The target was the ferrous iron transporter FeoA-like domain-containing protein from Fusibacter, possibly just one domain of it.

Target sequence: MALTNAVIGKHVVLNTINGSDKLKRKLRDMGLTDGVRFMPVLKTRNGPMVVEIRGTRLAISDQIAAMLDVTPASV

Starting nanobody (VHH), numbered sequentially along the chain: QVQLVESGGGLVQAGGSLRLSCTASGYTGKALYEAWYRQAPGKERELVAAINLADFTEYADSVKGRFTISRDNTKNTVSLQMDSLKPEDTAVYYCNALLRPPRTREVYEFWGQGTQVTVSS

Folding the sequences together gives this model.
Amino acid sequence: MALTNAVIGKHVVLNTINGSDKLKRKLRDMGLTDGVRFMPVLKTRNGPMVVEIRGTRLAISDQIAAMLDVTPASV
Amino acid sequence: QVQLVESGGGLVQAGGSLRLSCTASGYTGKALYEAWYRQAPGKERELVAAINLADFTEYADSVKGRFTISRDNTKNTVSLQMDSLKPEDTAVYYCNALLRPPRTREVYEFWGQGTQVTVSS
């Protein structure tokens, strides 16, 4: 599912990034690598989503969040 | 209280340049997200450029290669350098930030009042 539809406060696993190779490299450089376990922590109404990756909070736009295909993580 | 204060708007001829600045007064930490949005009359507000805490940048397709977002953490200022301006860039430009004020773990969203950019042909 797209990250935009993920449950806030529940961990997810990144399956794939739907974008150009340049965009994939940029996102991987900030920690969004294939198979990474991370958590959406806040979604603004018309702006960015905040995620927590390896203990660090980072914001990405809704457009970027829509490009991230994720699966709910096991408990 | 935290306020975002924009400056640098104005009237410029097509092909010209402007530099917008936004200062977060009353805030002394790093922002999780800083962005410029714009809204032309009769249109919805759209993202122009953004930068996050990891220095990941985003740009609208219509401004790529012409606009550059930058951050000066020593002055709590985010800037938008706008080069090769076109009449289509005419809009009110808004600064947007996600901040975590001291003594809270909560993240809050702030908006500036907007600054007019007008590009004449």
């Amino acid at each position: 599912m797209a990250l935009t539809n993920a449950v806030i406060g529940k961990h997810v696993v990144l399956n794939t990034i739907n974008g150009s190779d340049k965009l994939k490299r940029k996102l991987r450089d900030m920690g969004l690598t294939d198979g990474v376990r991370f958590m959406p922590v806040l979604k603004t109404r018309n702006g960015p989503m905040v995620v927590e990756i390896r203990g660090t909070r980072l914001a990405i736009s809704d457009q970027i969040a829509a490009m991230l295909d994720v699966t709910p993580a096991s408990v | 209280q935290v306020q975002l204060v924009e400056s640098g708007g104005g009237l410029v001829q097509a092909g010209g340049s402007l530099r917008l600045s936004c200062t977060a007064s009353g805030y002394t930490g790093k922002a999780l997200y800083e962005a410029w949005y714009r809204q032309a009359p009769g249109k919805e507000r759209e993202l122009v450029a953004a930068i996050n805490l990891a220095d990941f940048t985003e740009y609208a397709d219509s401004v790529k290669g012409r606009f550059t977002i930058s951050r000066d953490n020593t002055k709590n200022t985010v800037s938008l350098q706008m080069d090769s301006l076109k009449p289509e860039d005419t809009a009110v430009y808004y600064c947007n930030a996600l901040l975590r004020p001291p003594r809270t773990r909560e993240v809050y969203e702030f908006w500036g009042q907007g600054t007019q950019v007008t590009v004449s042909s």

Every structure and effect below came from comparing computed predictions, and none was measured.

Design 1 combined L53Y and N96M, which together raised predicted affinity. In the binder's CDR2, Leu53 had only grazed target Arg57 and Leu58, whereas Tyr53 rested against Leu58. In CDR3, Asn96 had hardly reached target Pro48, whereas Met96 packed against it. Both offered more nonpolar surface to nonpolar partners, but this comparison could not divide the credit. The double mutant became the incumbent, the best design so far.

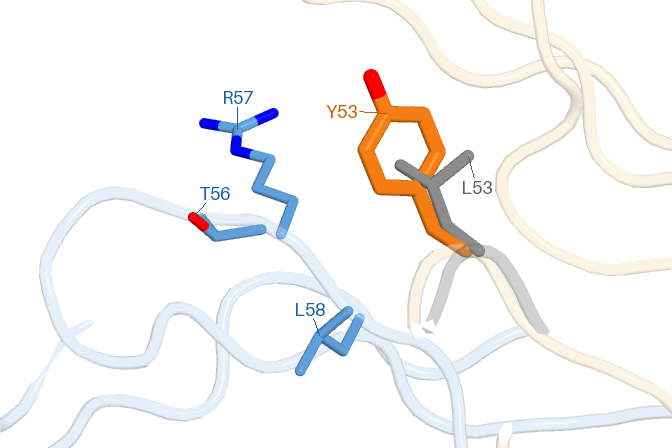
L53Y beside target Thr56, Arg57 and Leu58, with the old side chain gray, the new one orange and target residues blue. The close-ups each come from a single predicted structure, whose polar contacts are dashed; only those that persist from model to model count as bonds in the text.

With F56W, design 2 was expected to bind far less avidly. The binder's Phe56, in CDR2, had lain against target Leu23, Lys26, Leu27, Met30 and Ile64, a largely hydrophobic helical patch. With tryptophan, no reliable binding pose emerged. The larger indole ring may not have fitted a site that suited a phenyl ring. The incumbent stayed.

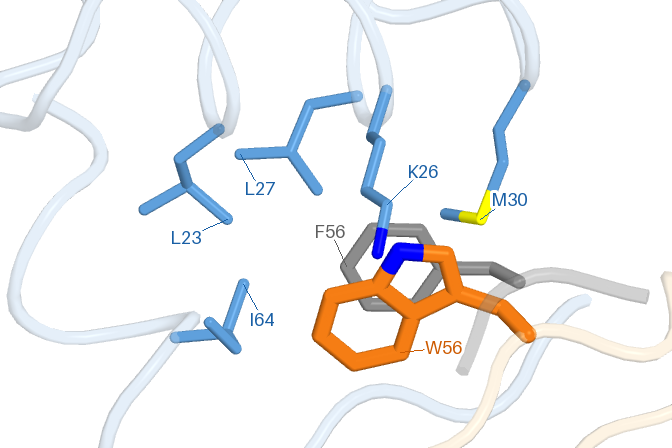
F56W with target Leu23, Lys26, Leu27, Met30 and Ile64.

Design 3 carried Y33I and F56W, and its predicted engagement with the target faded sharply. The binder's Tyr33, in CDR1, had covered target Pro48 and Ala59, and Phe56 the helical patch, but the variant could not be placed with confidence. Since F56W had done as much alone, the effect of isoleucine remained unknown. Neither mutation was kept.

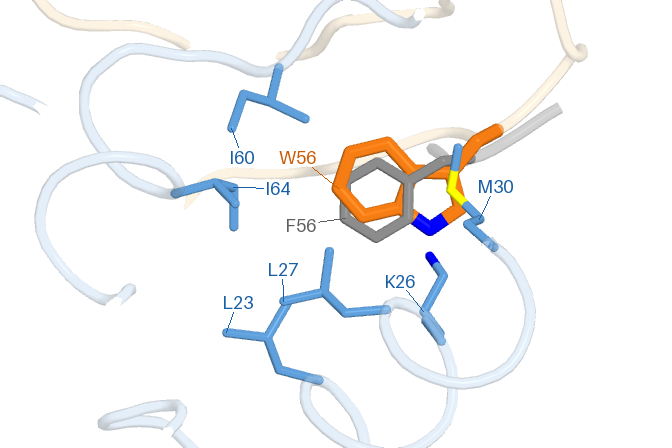
F56W among target Leu23, Lys26, Leu27, Met30, Ile60 and Ile64.

When L32F and Y53W went into design 4, modelled affinity fell steeply. The binder's Leu32, in CDR1, had leaned on target Arg57, and Tyr53 on the adjacent Leu58. No dependable pose remained to inspect. Enlarging two side chains against one short strand may have crowded it, though either change could have been responsible. Both were dropped.

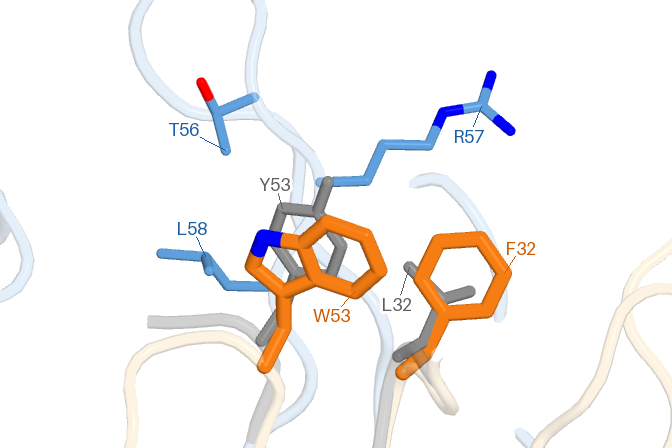
Y53W and L32F near target Thr56, Arg57 and Leu58.

When Y53L was introduced into the incumbent for design 5, predicted binding improved. The restored leucine gave up tyrosine's packing on target Leu58 and only brushed Arg57 and Leu58, while binder Leu32 lost its hold on Arg57. These contacts did not explain the gain. However, the design now differed from the start only by N96M, so the earlier improvement could be assigned to methionine, plausibly through its nonpolar contact with target Pro48. This became the incumbent.

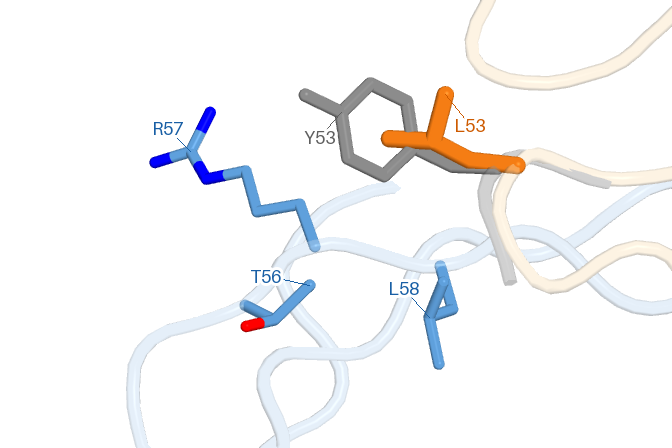
Y53L beside target Thr56, Arg57 and Leu58.

In design 6, L98F greatly lowered predicted affinity. The binder's Leu98, in CDR3, had packed against target Thr44 and Pro48. Phenylalanine kept both and also reached Val50 and Ala59, but target Asn46 lost its hydrogen bond with binder Glu109 and its packing with binder Trp111. The ring may have won its extra contacts by shifting CDR3 against this target loop. Leu98 was retained.

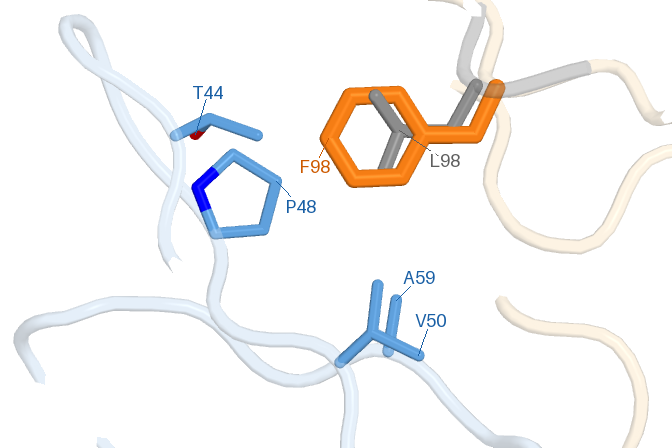
L98F with target Thr44, Pro48, Val50 and Ala59.

With L32R and Y33H, design 7 was predicted to bind much less avidly. In the incumbent, Leu32 sat against target Val50, and Tyr33 against Pro48 and Ala59. The variant yielded no trustworthy pose. More polar side chains might have suited these nonpolar partners poorly, and arginine could have been repelled by target Arg57, but the two mutations were not separated. The incumbent stood.

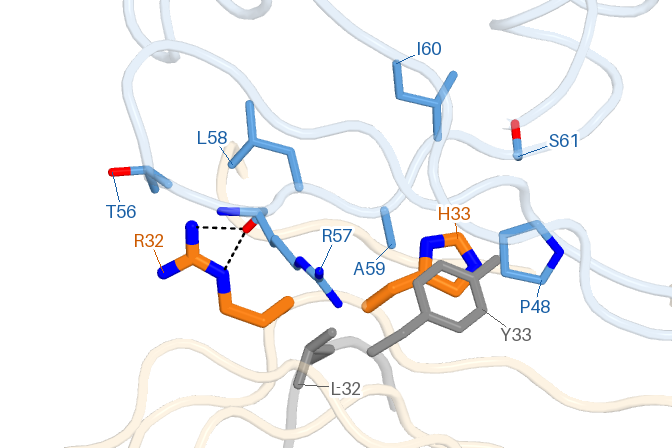
Y33H and L32R near target Pro48, Arg57, Leu58 and Ala59.

Design 8, the E109W variant, engaged the target less well in the prediction. The binder's Glu109, in CDR3, had packed against and hydrogen-bonded to target Thr44 and Asn46, including the Asn46 backbone. Tryptophan kept only the packing on Thr44. Binder Leu98 also lost Thr44, and binder Trp111 lost Asn46. This polar loop seemed better served by a carboxylate that could accept hydrogen bonds than by aromatic bulk, and Glu109 stayed.

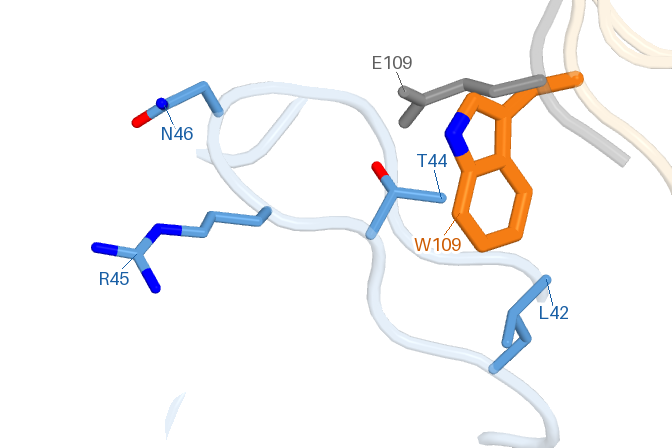
E109W beside target Leu42, Thr44, Arg45 and Asn46.

When N52S and R100Y were put into design 9, computed affinity fell a long way. In CDR3, Tyr100 replaced a like-charge encounter with target Arg57 by a hydrogen bond and packing, and framework Tyr37 gained a bond to the backbone of target Asn46. In CDR2, however, Asn52 had hydrogen-bonded to the backbone of target Ala59, which the shorter serine scarcely reached. Binder Ala54 left target Leu58, and binder Thr57 and Glu58 lost hydrogen bonds to target Lys26 and the Ser61 backbone, respectively. A loosened CDR2 may have outweighed the gains, though neither mutation was isolated. Both were discarded.

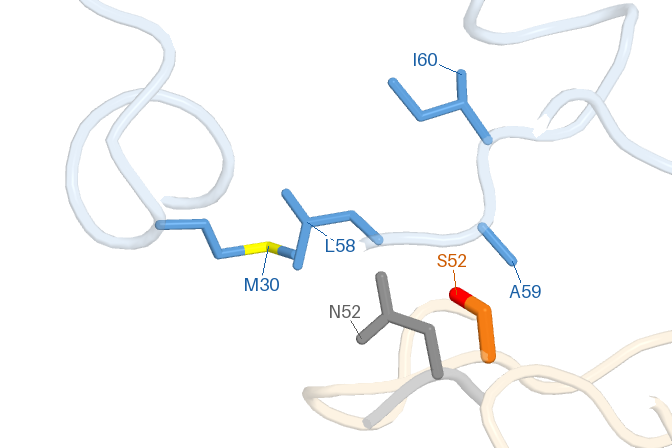
N52S near target Met30, Leu58, Ala59 and Ile60.

When L32S and F56W entered the incumbent for design 10, predicted binding declined severely. Binder Leu32 had touched target Val50 and Phe56 had covered the helical patch, but no credible pose was found after the change. Trp56 could again have accounted for the result, leaving the small, polar Ser32 unjudged. The incumbent was unchanged.

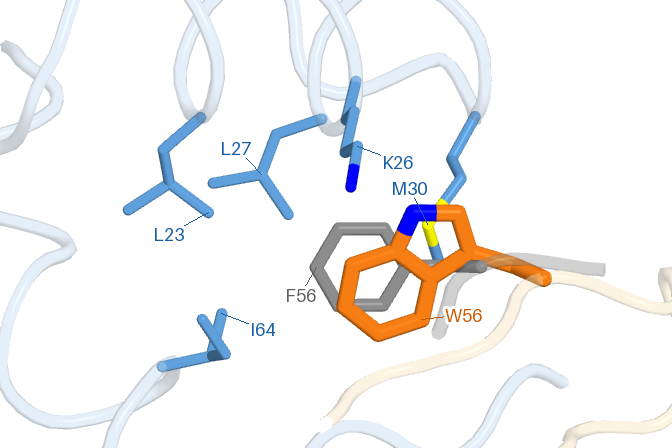
F56W against target Leu23, Lys26, Leu27, Met30 and Ile64.

Design 11 paired E58D with L98Y, which cut predicted affinity heavily. The binder's Glu58, in CDR2, had hydrogen-bonded to the side chain and backbone of target Ser61 and packed against Ser61 and Ile64, while Leu98 lay on target Thr44 and Pro48. The variant's placement was too uncertain to read. Aspartate may have been too short, or tyrosine too bulky, as phenylalanine had seemed to be. Neither was carried forward.

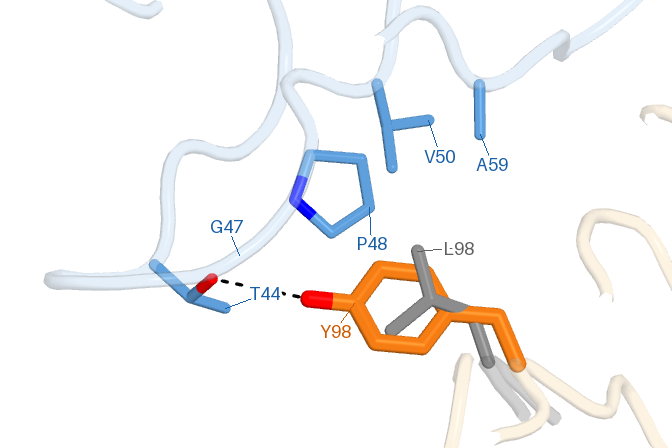
L98Y with target Thr44, Gly47, Pro48, Val50 and Ala59.

With L53W, design 12 was modelled as binding far less avidly. Where leucine had skimmed target Arg57 and Leu58, tryptophan pressed on target Thr56 and Leu58, and binder Tyr37 gained its bond to the Asn46 backbone. Yet binder Ala54 lost target Leu58, binder Thr57 lost its backbone hydrogen bond to target Lys26, and binder Glu58 no longer packed on target Ser61. The large ring probably displaced its CDR2 neighbors. Leucine, already preferred to tyrosine here, remained.

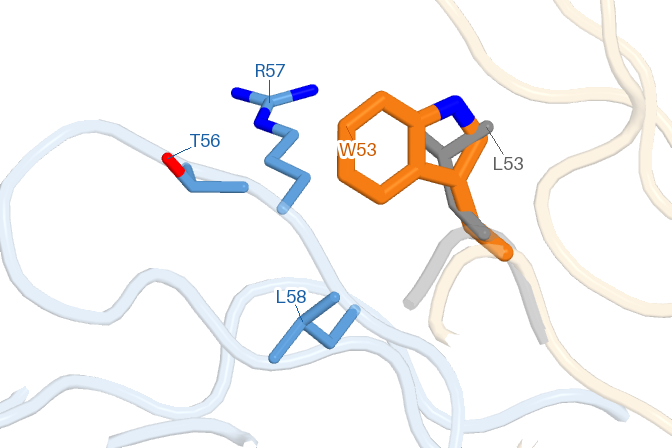
L53W beside target Thr56, Arg57 and Leu58.

Design 13, the N52L variant, showed stronger predicted engagement. Leucine gave up asparagine's hydrogen bond to the backbone of target Ala59 and packed against Ile60 and Ser61 instead. Binder Leu53 now met target Lys26, binder Leu32 regained target Arg57, and binder Tyr37 bonded to the Asn46 backbone. Meanwhile, binder Ala54 left target Leu58, and Phe56 drew away from target Lys26 and Leu27. A nonpolar side chain of about asparagine's size seemed to let CDR2 settle into a different, better fit. This became the incumbent, carrying Leu52 and Met96.

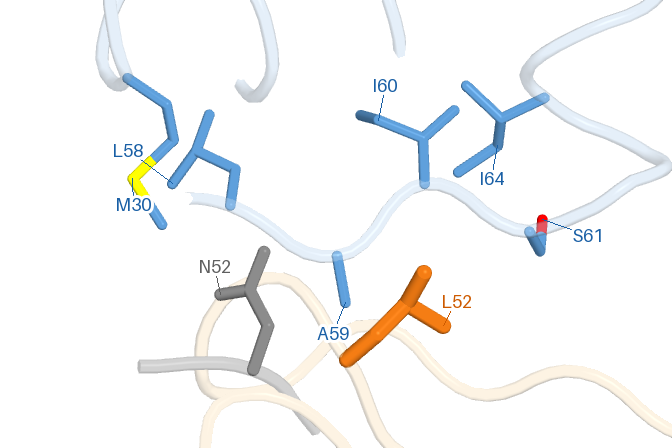
N52L among target Met30, Leu58, Ala59, Ile60, Ser61 and Ile64.

When A54L was put into design 14, expected affinity dropped sharply. The incumbent's Ala54 had no consistent target contact. Leucine reached target Met30, and binder Phe56 regained Lys26, but binder Leu53 lost target Lys26 and Leu27, and binder Asp55 lost its salt bridge to Lys26. The added bulk apparently disturbed a more valuable arrangement along the helix. Ala54 was kept.

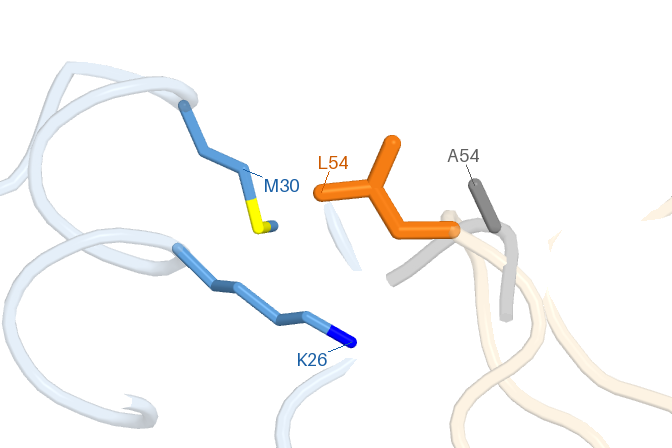
A54L near target Lys26 and Met30.

When P101D was introduced into the incumbent for design 15, predicted binding held about steady. Neither proline nor aspartate at this CDR3 position made lasting contact with the target, so the new charge presumably had nothing to act on. The incumbent was not replaced.

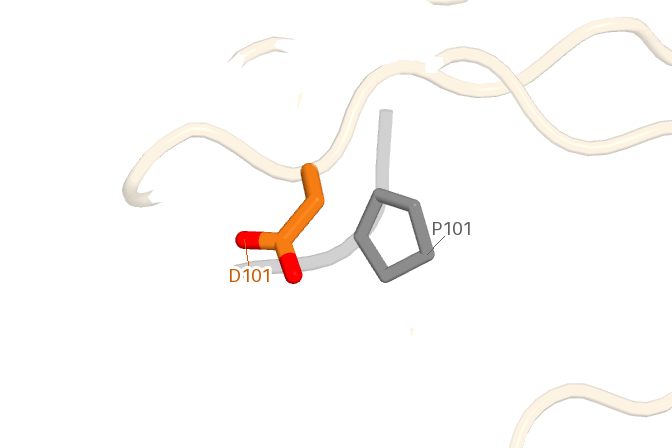
P101D, with no target residue close enough to be drawn.

In design 16, F56L lowered predicted affinity substantially. The incumbent's Phe56 packed against target Leu23 and Ile64. Leucine kept Leu23 and touched Lys26 but no longer reached Ile64. Binder Leu53 also came away from target Lys26 and Leu27, and binder Asp55 lost its salt bridge. Together with the tryptophan result, this suggested that the site needed phenylalanine's size and shape as well as its hydrophobicity. Phe56 stayed.

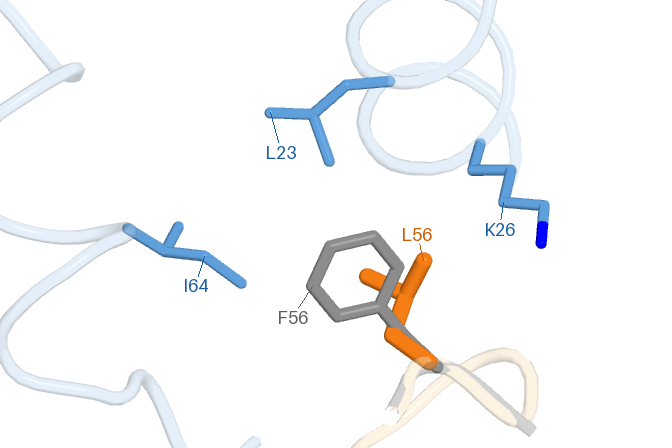
F56L with target Leu23, Lys26 and Ile64.

The best overall was design 13, which differed from the start by N52L and N96M. Its predicted binding was far better than the starting nanobody's, with moderate confidence in the modelled interface.

Final sequence: QVQLVESGGGLVQAGGSLRLSCTASGYTGKALYEAWYRQAPGKERELVAAILLADFTEYADSVKGRFTISRDNTKNTVSLQMDSLKPEDTAVYYCMALLRPPRTREVYEFWGQGTQVTVSS

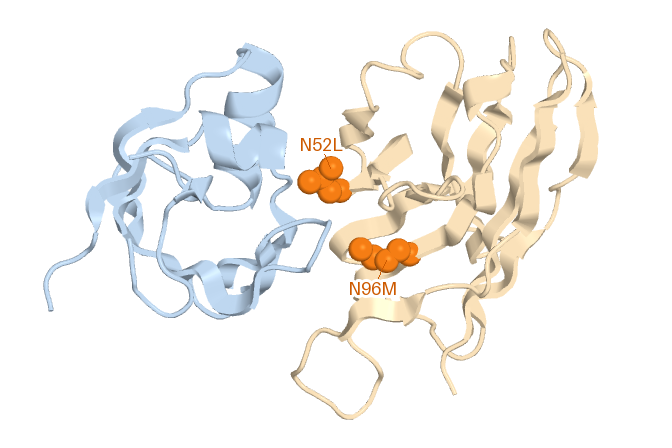
The whole final complex, with the target pale blue, the binder pale orange and the side chains that differ from the start as orange spheres.

For this target, the predictions favored a closely fitted, mostly nonpolar CDR2. They favored phenylalanine at binder position 56 against target Leu23 and Ile64, leucine at 52 against Ile60 and Ser61, leucine at 53 against Lys26 and Leu27, and a small residue at 54. Binder Asp55 paired with target Lys26, and binder Glu58 hydrogen-bonded to target Ser61, though neither was tested alone.

Around the target's Thr44 to Pro48 loop, they favored leucine at binder position 98, a hydrogen-bonding glutamate at 109, and methionine over asparagine at 96, although Met96 was not among the final model's main contacts. Binder Tyr33 on target Pro48 and Ala59, Leu32 on Arg57, and Tyr37 on Asn46 completed the interface, without their individual worth being established.

The predictions disfavored aromatic bulk at binder positions 53, 98 and 109, leucine at 54, and either tryptophan or leucine at 56. Above all, they disfavored side chains that added contacts of their own while costing their neighbors established ones.